The target is a bacterial DUF1330 domain-containing protein.

Target sequence: MTAYISITREKTRDPELFEEYKSKVRSTLAAYGAVILANQGRHDVLEGAPTEGVVLLKFSTYDDALAWYHSEAYQSVSVPRLQGSDHRYVIFDGMDGS

Starting binder: DNKILFDEREREITGKKYFIYFALIKELDLAMIMFFDLDSGETRFIINYKDEIEVFKAKAKTKEEAVKEMEEILKEKVKEIEKQ

This is the structural model for those sequences.
């Protein structure tokens, strides 16, 4: 079953660290078949807490999405993101079959 | 000087609780992150040095021991880099 990860950037404390993360993250996605559906484009917060940017990723399966998130490749480049910014990650099932 | 800035998070991912400890030494292009499973005590360390990734299994069985083990590993990695 198709799965998604939505990522909202809630705060950027250090833009240079966040940019360092961004320069390295895309290469971690291909091994897991990830498709980038939205990447920091125009957005509006209609209700709730402020959001500075939105990313939407699509994976063939929920397990592929989890495997990417837990991967050494992804986690190894995530340290600048953790130090420089706060994000909310939500993984969820789509409605379509594989 | 010696500005290793350690930081931490606690997270619950798919029902498992983790203590996450990490540091970045920007001058060396070196980062390290630890995942300590708060239920099982299983711990892994991931080092990224100039995009080369190393993974270690921890010997520590408590969170406090894992933090010290991570700090020791990072210090040794810095020494290796400085001898290059």
């Amino acid at each position: 079953m198709t799965a998604y990860i939505s990522i909202t950037r809630e705060k950027t404390r250090d833009p240079e660290l966040f940019e360092e993360y961004k320069s390295k993250v895309r290469s971690t996605l291909a091994a897991y078949g990830a498709v980038i559906l939205a990447n920091q484009g125009r957005h509006d917060v209609l209700e709730g807490a402020p959001t500075e940017g939105v990313v939407l990723l699509k994976f063939s399966t929920y397990d592929d999405a989890l495997a990417w998130y837990h991967s050494e490749a992804y986690q190894s480049v995530s340290v600048p993101r953790l130090q420089g910014s706060d994000h909310r990650y939500v993984i969820f099932d789509g409605m379509d079959g594989s | 000087d010696n500005k290793i800035l350690f930081d931490e998070r606690e997270r619950e991912i798919t029902g498992k609780k983790y203590f996450i400890y990490f540091a970045l030494i920007k001058e060396l292009d070196l980062a390290m992150i630890m995942f300590f499973d708060l239920d099982s005590g299983e711990t892994r360390f991931i080092i990224n040095y100039k995009d080369e990734i190393e993974v270690f299994k921890a010997k520590a069985k408590t969170k406090e021991e894992a933090v010290k083990e991570m700090e020791e590993i990072l210090k040794e990695k810095v020494k290796e880099i400085e001898k290059q």

All structures and outcomes here were computed, not measured, so every statement about binding is a prediction.

## Mutant 1

R9E + F22L + I53T was tested against the starting design, the first reference. Binder R9 had hydrogen-bonded to the backbone of target L82, near the like-charged R13. F22 had packed on target V79, L82 and Q83, and I53 on E72, A73 and S76.

The mutant ranked far lower, with no reliable placement on the target. Reversing a charge while shrinking two hydrophobic side chains may have removed too much at once.

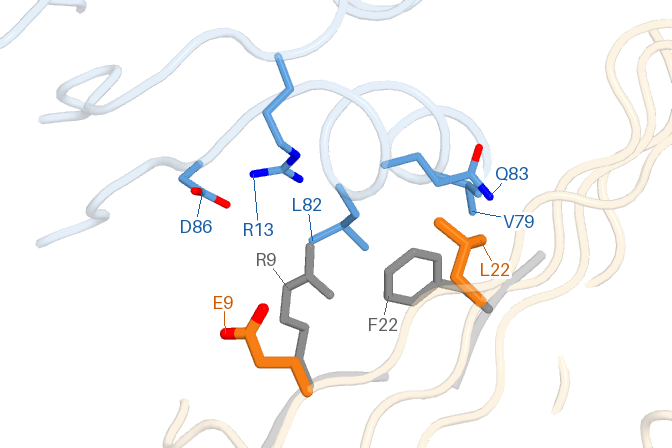
Binder F22L and R9E overlaid on the reference pose near target R13, V79, L82, Q83 and D86, with old side chains gray, new ones orange and target residues blue. Each close-up shows one of several predicted models, with close polar atoms joined by dashes; the text counts only contacts that most of the models share.

## Mutant 2

In I13Y + N48T, the original binder I13 had rested against target Y69 and H70, while N48 had packed on and hydrogen-bonded to target S76.

This pair underperformed badly in silico. Y13 touched only H70, and T48 bonded to the S76 backbone without the packing. Binder D29 and D51 also lost their salt bridges to target K24, suggesting that the cost spread beyond the mutated sites.

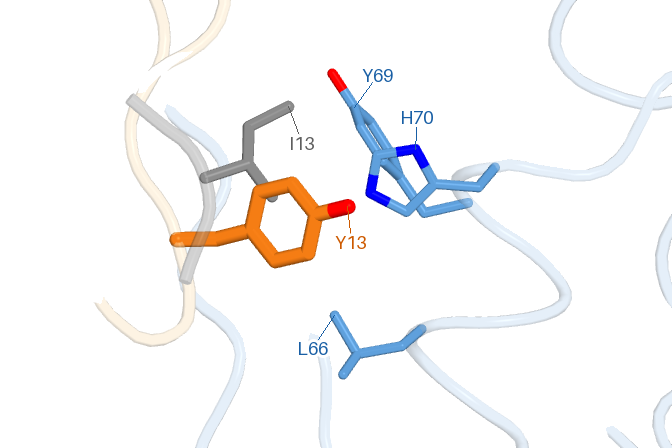
Binder I13Y with target L66, Y69 and H70.

## Mutant 3

L24K + R44F replaced binder L24, which had lain against target P80, and R44, which had formed a salt bridge with target E72 and a hydrogen bond to the H70 backbone.

It fell far down the ranking, and its docking was uncertain. Phenylalanine could supply neither of arginine's polar interactions, and lysine probably suited the nonpolar proline poorly.

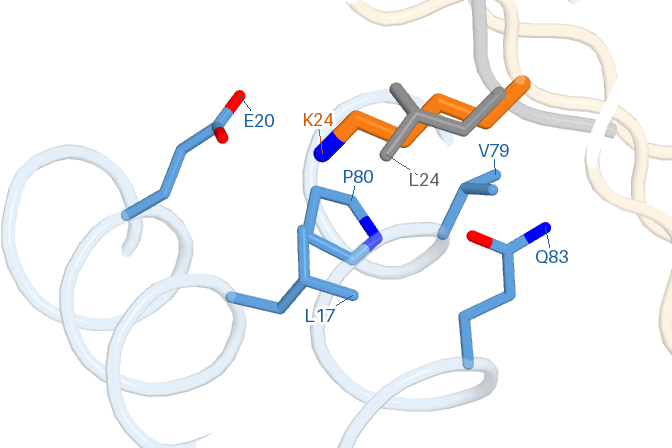
Binder L24K overlaid on the reference pose near target E20, V79 and P80.

## Mutant 4

F22Y + R44Y altered the binder's ring on target V79, L82 and Q83 and its arginine on target H70 and E72.

The result ranked far below the reference, without a trustworthy pose. Tyrosine at 44 offered no positive charge for E72, a plausible cause, although the added hydroxyl at 22 could also have interfered.

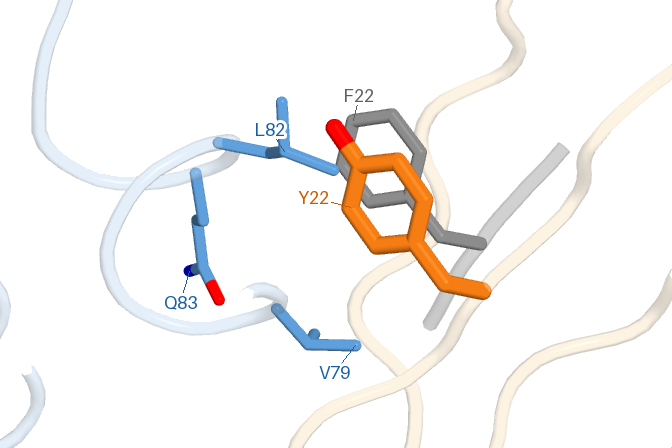
Binder F22Y with target V79, L82 and Q83.

## Mutant 5

F35I + D51P + I53V changed binder residues that had packed on target Q75, paired with target K24, and covered target E72, A73 and S76, respectively.

In silico it underperformed by a wide margin, and no dependable complex emerged. Proline removed a charge and may have strained its loop, while the smaller side chains probably reached less of the target.

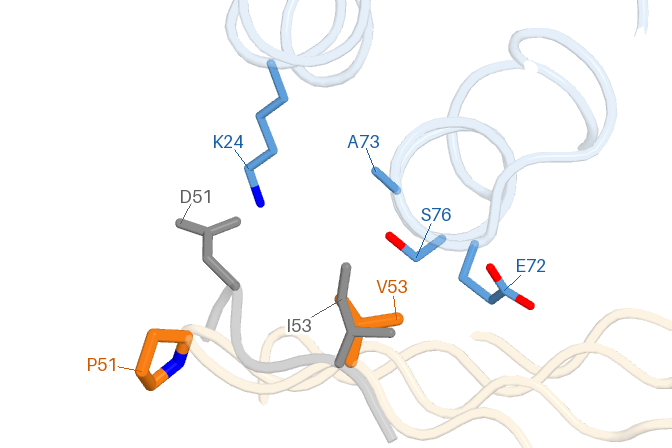
Binder I53V and D51P overlaid on the reference pose near target K24, E72, A73 and S76.

## Mutant 6

L24T + R44H + N48L removed the binder's leucine on target P80, arginine on H70 and E72, and asparagine on S76.

The mutant ranked far lower and could not be placed with confidence. Histidine is shorter than arginine and mostly neutral, and leucine's side chain cannot hydrogen-bond. Every replacement of R44 had now accompanied an uncertain pose, though always alongside other mutations.

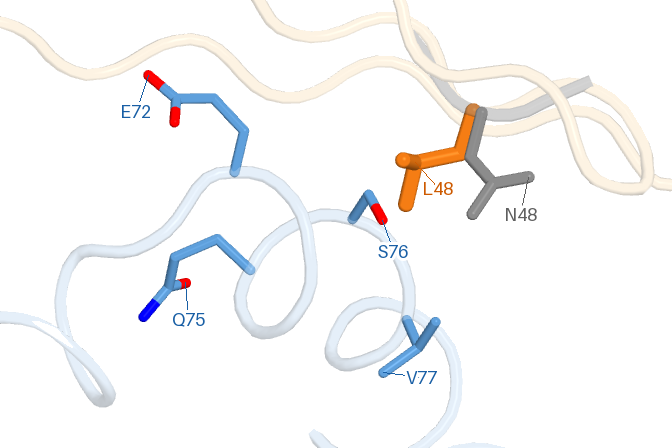
Binder N48L overlaid on the reference pose near target E72, Q75, S76 and V77.

## Mutant 7

Before D7G + T14Q + V55T, binder D7 had had no stable partner, T14 had packed on target L66, and V55 on target E72.

This combination outperformed the starting design in silico and became the reference. Q14 kept L66 and added a hydrogen bond to H70, T55 both packed on and hydrogen-bonded to E72, and G7 grazed target Q83. Adding polar bonds without giving up the local packing may have outweighed the loss of binder I13's contacts and of K26's salt bridge to target E16.

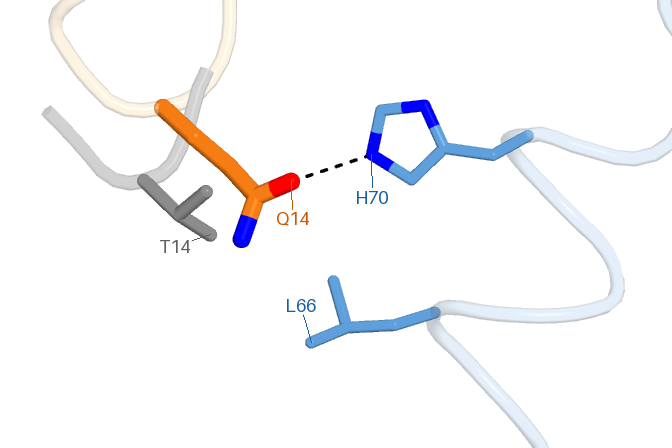
Binder T14Q with target L66 and H70.

## Mutant 8

R9Q + A31M + M32A involved the binder's arginine on the backbone of target L82, its alanine against target V79, and a methionine that only brushed V79.

It ranked much lower. The binder shifted, with Q9 bonding to the V79 backbone, M31 lying on target P80 and A32 making no lasting contact. Binder L5 lost its backbone hydrogen bond to target Q83, and L24 left P80, so the new position probably cost more than it gained.

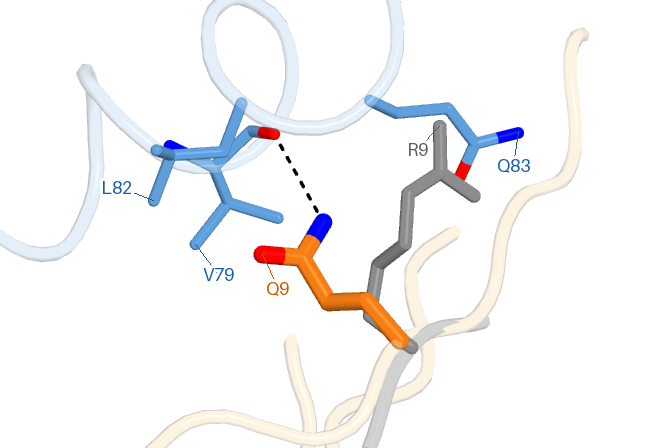
Binder R9Q near target V79, L82 and Q83, with the old binder overlaid on the new pose.

## Mutant 9

In F6W + Q14V + K26Y, binder F6 had skimmed target Q83, Q14 had engaged target L66 and H70, and K26 had packed on target E20.

The ranking was essentially unchanged, and the reference stayed. W6 remained peripheral, V14 lost the hydrogen bond and scarcely reached L66, and Y26 packed on target L17 and E20. Gains at 26 may have offset losses at 14.

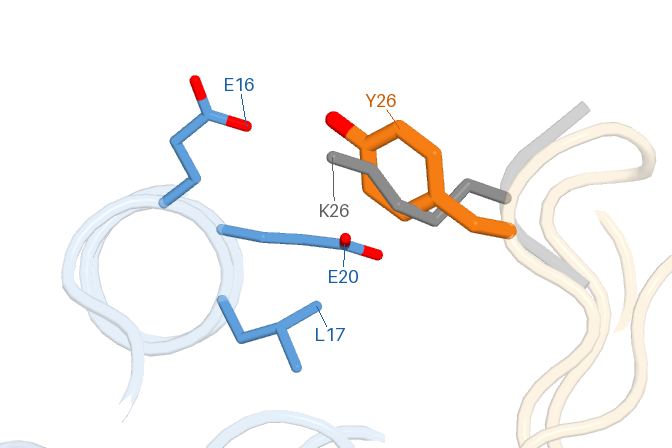
Binder K26Y with target E16, L17 and E20.

## Mutant 10

F22W + A23V + I46P changed binder F22, on target V79, L82 and Q83; A23, in slight contact with V79 and Q83; and I46, on target E72.

The mutant underperformed heavily in silico, and its pose was unreliable. Proline lacks the backbone NH used in strand pairing and may have disturbed the sheet. Crowding from the larger residues at 22 and 23 was another possibility.

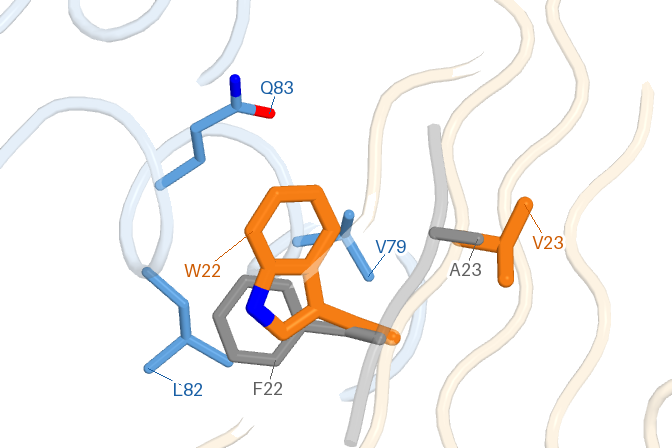
Binder F22W and A23V with target V79, L82 and Q83.

## Mutant 11

R9V + F35T + I53N replaced the binder's contacts with the target's L82 backbone, Q75, and E72 and A73, respectively.

These mutations ranked far below the reference. V9 and T35 had no consistent partners, and N53 traded its packing for a hydrogen bond to target S76, which apparently did not make up for the losses.

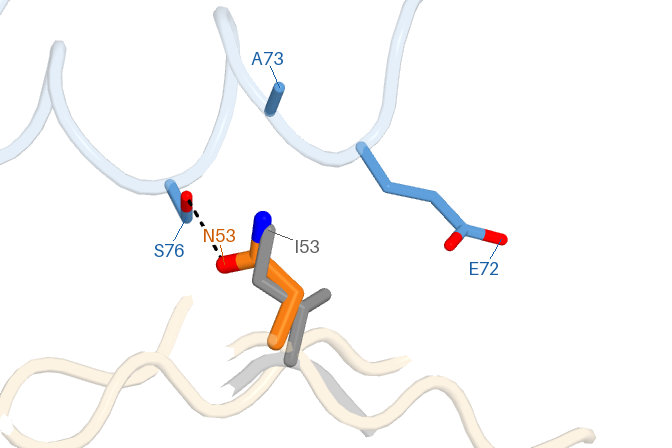
Binder I53N with target E72, A73 and S76.

## Mutant 12

L5K + F6E + F22T centered on target Q83. Binder L5 had made a backbone hydrogen bond to it, F6 had grazed it, and F22 had packed on it along with V79 and L82.

The mutant ranked higher and took over as the reference. K5 kept the backbone bond and added a salt bridge to target D14, while E6 stayed marginal. T22 packed on V79 and hydrogen-bonded to Q83, and binder R11 paired with target D86. Threonine's methyl and hydroxyl plausibly suited this mixed surface, though the new salt bridges could equally explain the gain.

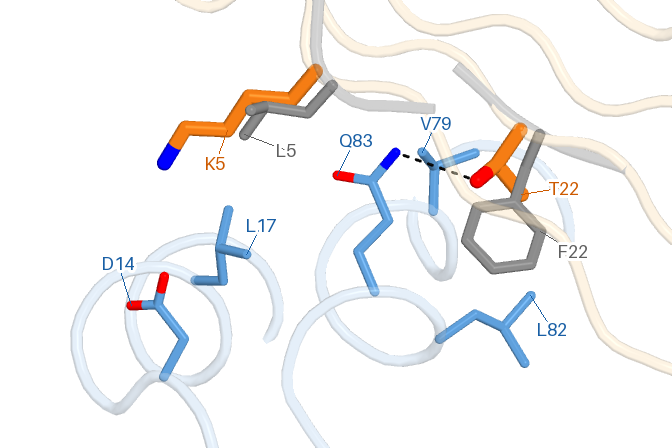
Binder F22T and L5K with target D14, L17, V79, L82 and Q83.

## Mutant 13

M32A + F35L trimmed binder M32, at the fringe of target V79, and F35, which had packed on target Q75.

It outperformed the reference in silico, and both mutations were carried forward. A32 and L35 touched those partners only lightly, but binder T22 gained packing on target L82 and Q83, and L24 on V79. Less bulk may have let the neighboring strand settle closer.

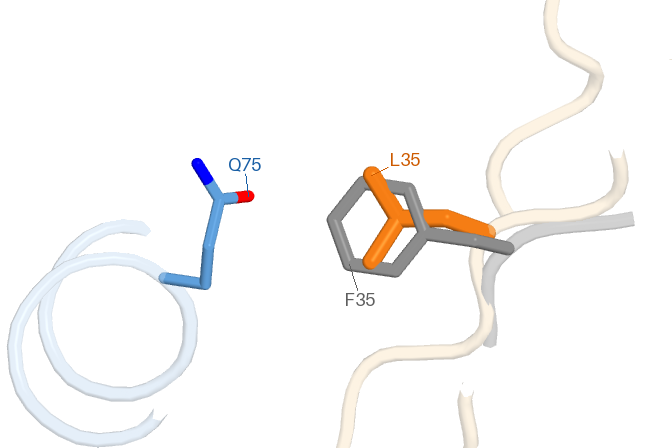
Binder F35L with target Q75.

## Mutant 14

R9Q + A31M + K57Y came next. Binder R9 now packed on target L82, bonded to the L82 and S85 backbones, and formed a salt bridge with D86. A31 sat on target V79, and K57 had no regular contact.

The mutant ranked about level with the reference and was not kept. Q9 retained only the L82 packing, and Y57 found no partner. M31 spread over target K24, S76, V77, V79 and P80, perhaps compensating, while binder L24 lost its packing. R9Q and A31M had also appeared in mutant 8, so their effect seemed to depend on the surrounding sequence.

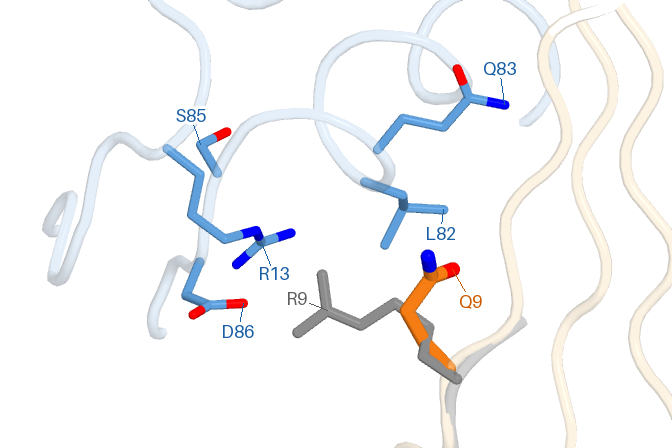
Binder R9Q with target R13, L82, Q83, S85 and D86.

## Mutant 15

In K5L + I13V + L35Q, binder K5 had held target Q83 through its backbone, I13 had packed on target Y69, and L35 had just reached target Q75.

This mutant ranked lower. L5 preserved the backbone bond and Q35 hydrogen-bonded to Q75, but V13 moved onto target H70. Binder Q14 lost its bond to H70, and T22 its packing on target L82 and Q83, which probably outweighed the new hydrogen bond.

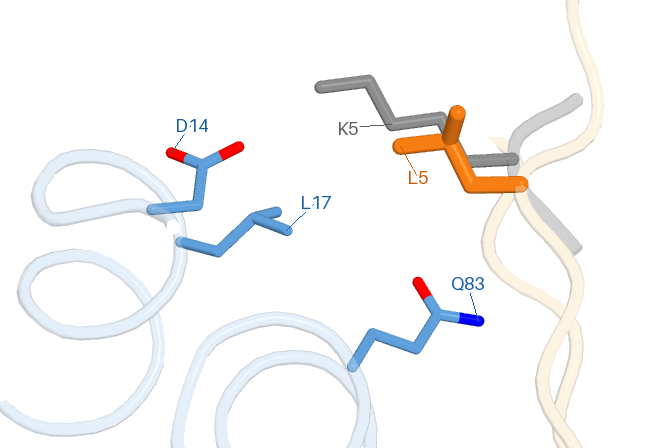
Binder K5L with target D14, L17 and Q83.

## Mutant 16

I13V + A31M + F56H changed binder I13, on target Y69; A31, on target V79; and F56, which had no persistent target contact.

In silico it underperformed severely. M31 again packed broadly, and H56 found no partner. As in mutant 15, V13 lay on target H70 and binder Q14 lost its bond there, hinting that isoleucine suited 13 better. The contacts did not explain the size of the drop.

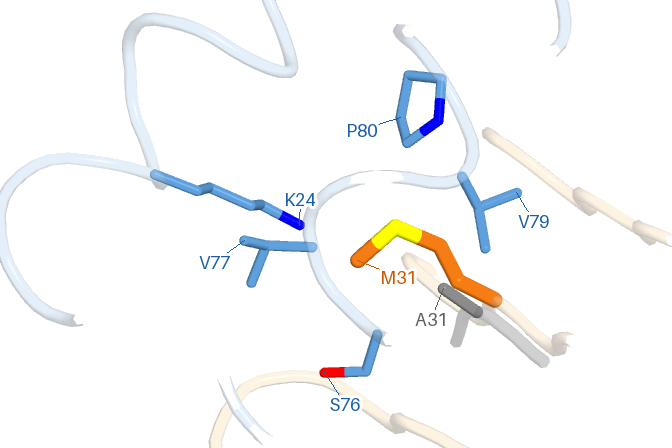
Binder A31M with target K24, S76, V77, V79 and P80.

## Mutant 17

Before K5H + R11E + A31L, binder K5 had made its backbone bond to target Q83, R11 had bonded to the backbone of target H87 near the like-charged R81, and A31 had rested on V79.

The mutant ranked far lower. In a shifted pose, H5 engaged target D14, E16 and L17, E11 paired with target R13, and L31 lay on E20 and P80. Binder R9 lost its hold on target L82 and S85, so the new contacts apparently came at the expense of a better arrangement.

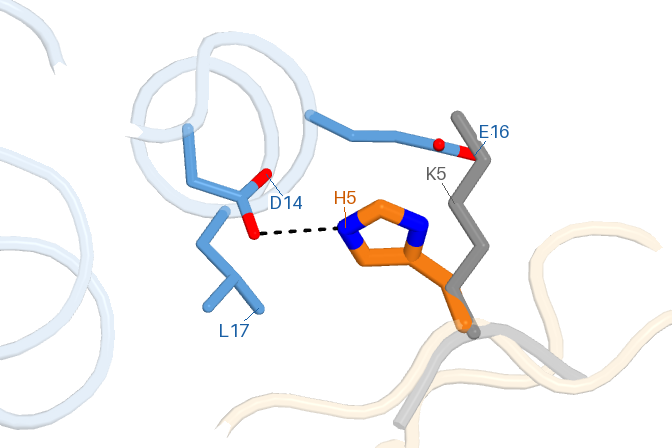
Binder K5H near target D14, E16 and L17, with the old binder overlaid on the new pose.

## Mutant 18

Q14F + A31F + I33E replaced binder Q14, hydrogen-bonded to target H70; A31, on target V79; and I33, on target Q75 and V79.

It ranked far beneath the reference and yielded no credible pose. A rigid ring and a carboxylate beside the nonpolar V79 were probably hard to accommodate, and F14 could not make glutamine's hydrogen bond.

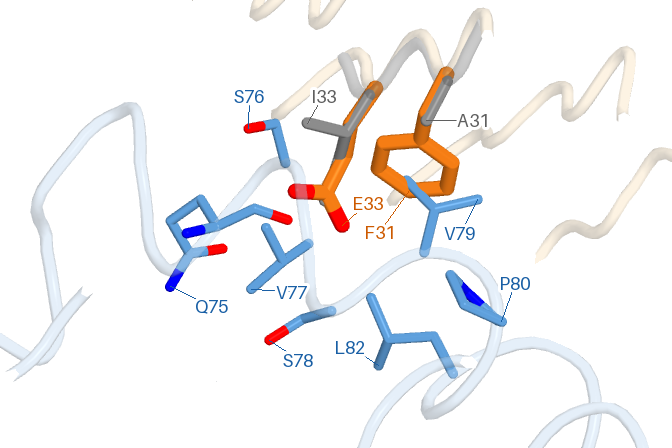
Binder I33E and A31F overlaid on the reference pose near target Q75, S76, V79 and P80.

## Mutant 19

In D29N + L35Y + I46V, binder D29 had formed a salt bridge with target K24, L35 had brushed target Q75, and I46 had packed on target E72.

The mutant underperformed in silico. N29 kept only a hydrogen bond to K24, Y35 packed on and bonded to Q75, and V46 stayed on E72. Binder K26 lost its salt bridge to target E16, and R44 its bond to the H70 backbone. These losses may have exceeded the gain at Q75.

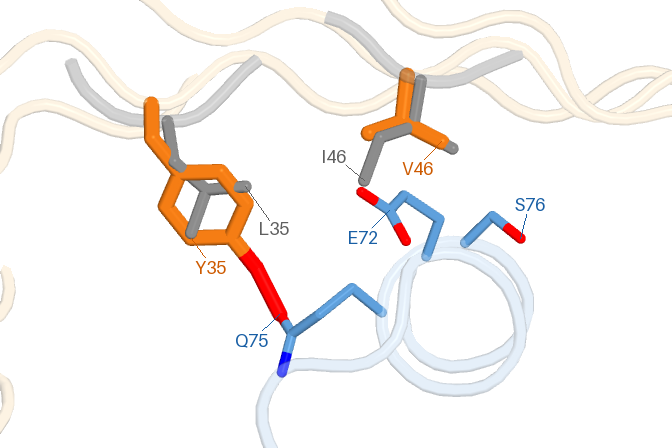
Binder I46V and L35Y with target E72, Q75 and S76.

## What the predictions favored

Mutant 13 was the best design overall, ranking far above the start with a confidently predicted interface. It carried L5K + F6E + D7G + T14Q + F22T + M32A + F35L + V55T.

Final binder: DNKIKEGEREREIQGKKYFIYTALIKELDLAAIMLFDLDSGETRFIINYKDEIETFKAKAKTKEEAVKEMEEILKEKVKEIEKQ

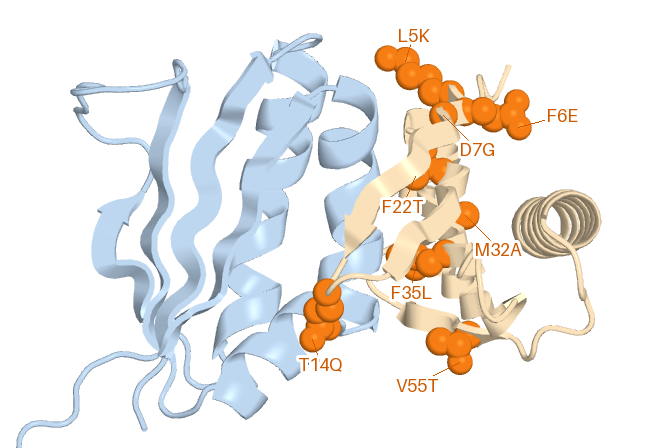
The final complex, with the target pale blue, the binder pale orange and side chains differing from the start as orange spheres.

The predictions favored a binder sheet laid across the target's helical surface, though no mutation was tested alone. Around target V79, P80, L82 and Q83, they favored modest side chains: hydrophobic L24, A31 and I33, with T22 supplying both packing and a hydrogen bond. Methionine at 31 was tolerated in only one combination. Nearby, binder position 5 held Q83 through its backbone, R9 reached target L82, S85 and D86, and R11 bonded to the H87 backbone.

Along target Y69 to S76, the preferred design used isoleucines at 13, 46 and 53 and threonine at 55 for packing. Binder Q14 and N48 hydrogen-bonded to target H70 and S76, and R44 linked H70 with E72. Binder K26 and D29 supplied opposite charges for target E16 and K24.

The predictions disfavored combinations that replaced R44, L24 or I53, introduced proline at 46 or 51, or put a charge or added aromatic bulk beside target V79. Extra contacts, including those to target Q75, generally did not pay when they came with a shifted pose or the loss of established hydrogen bonds.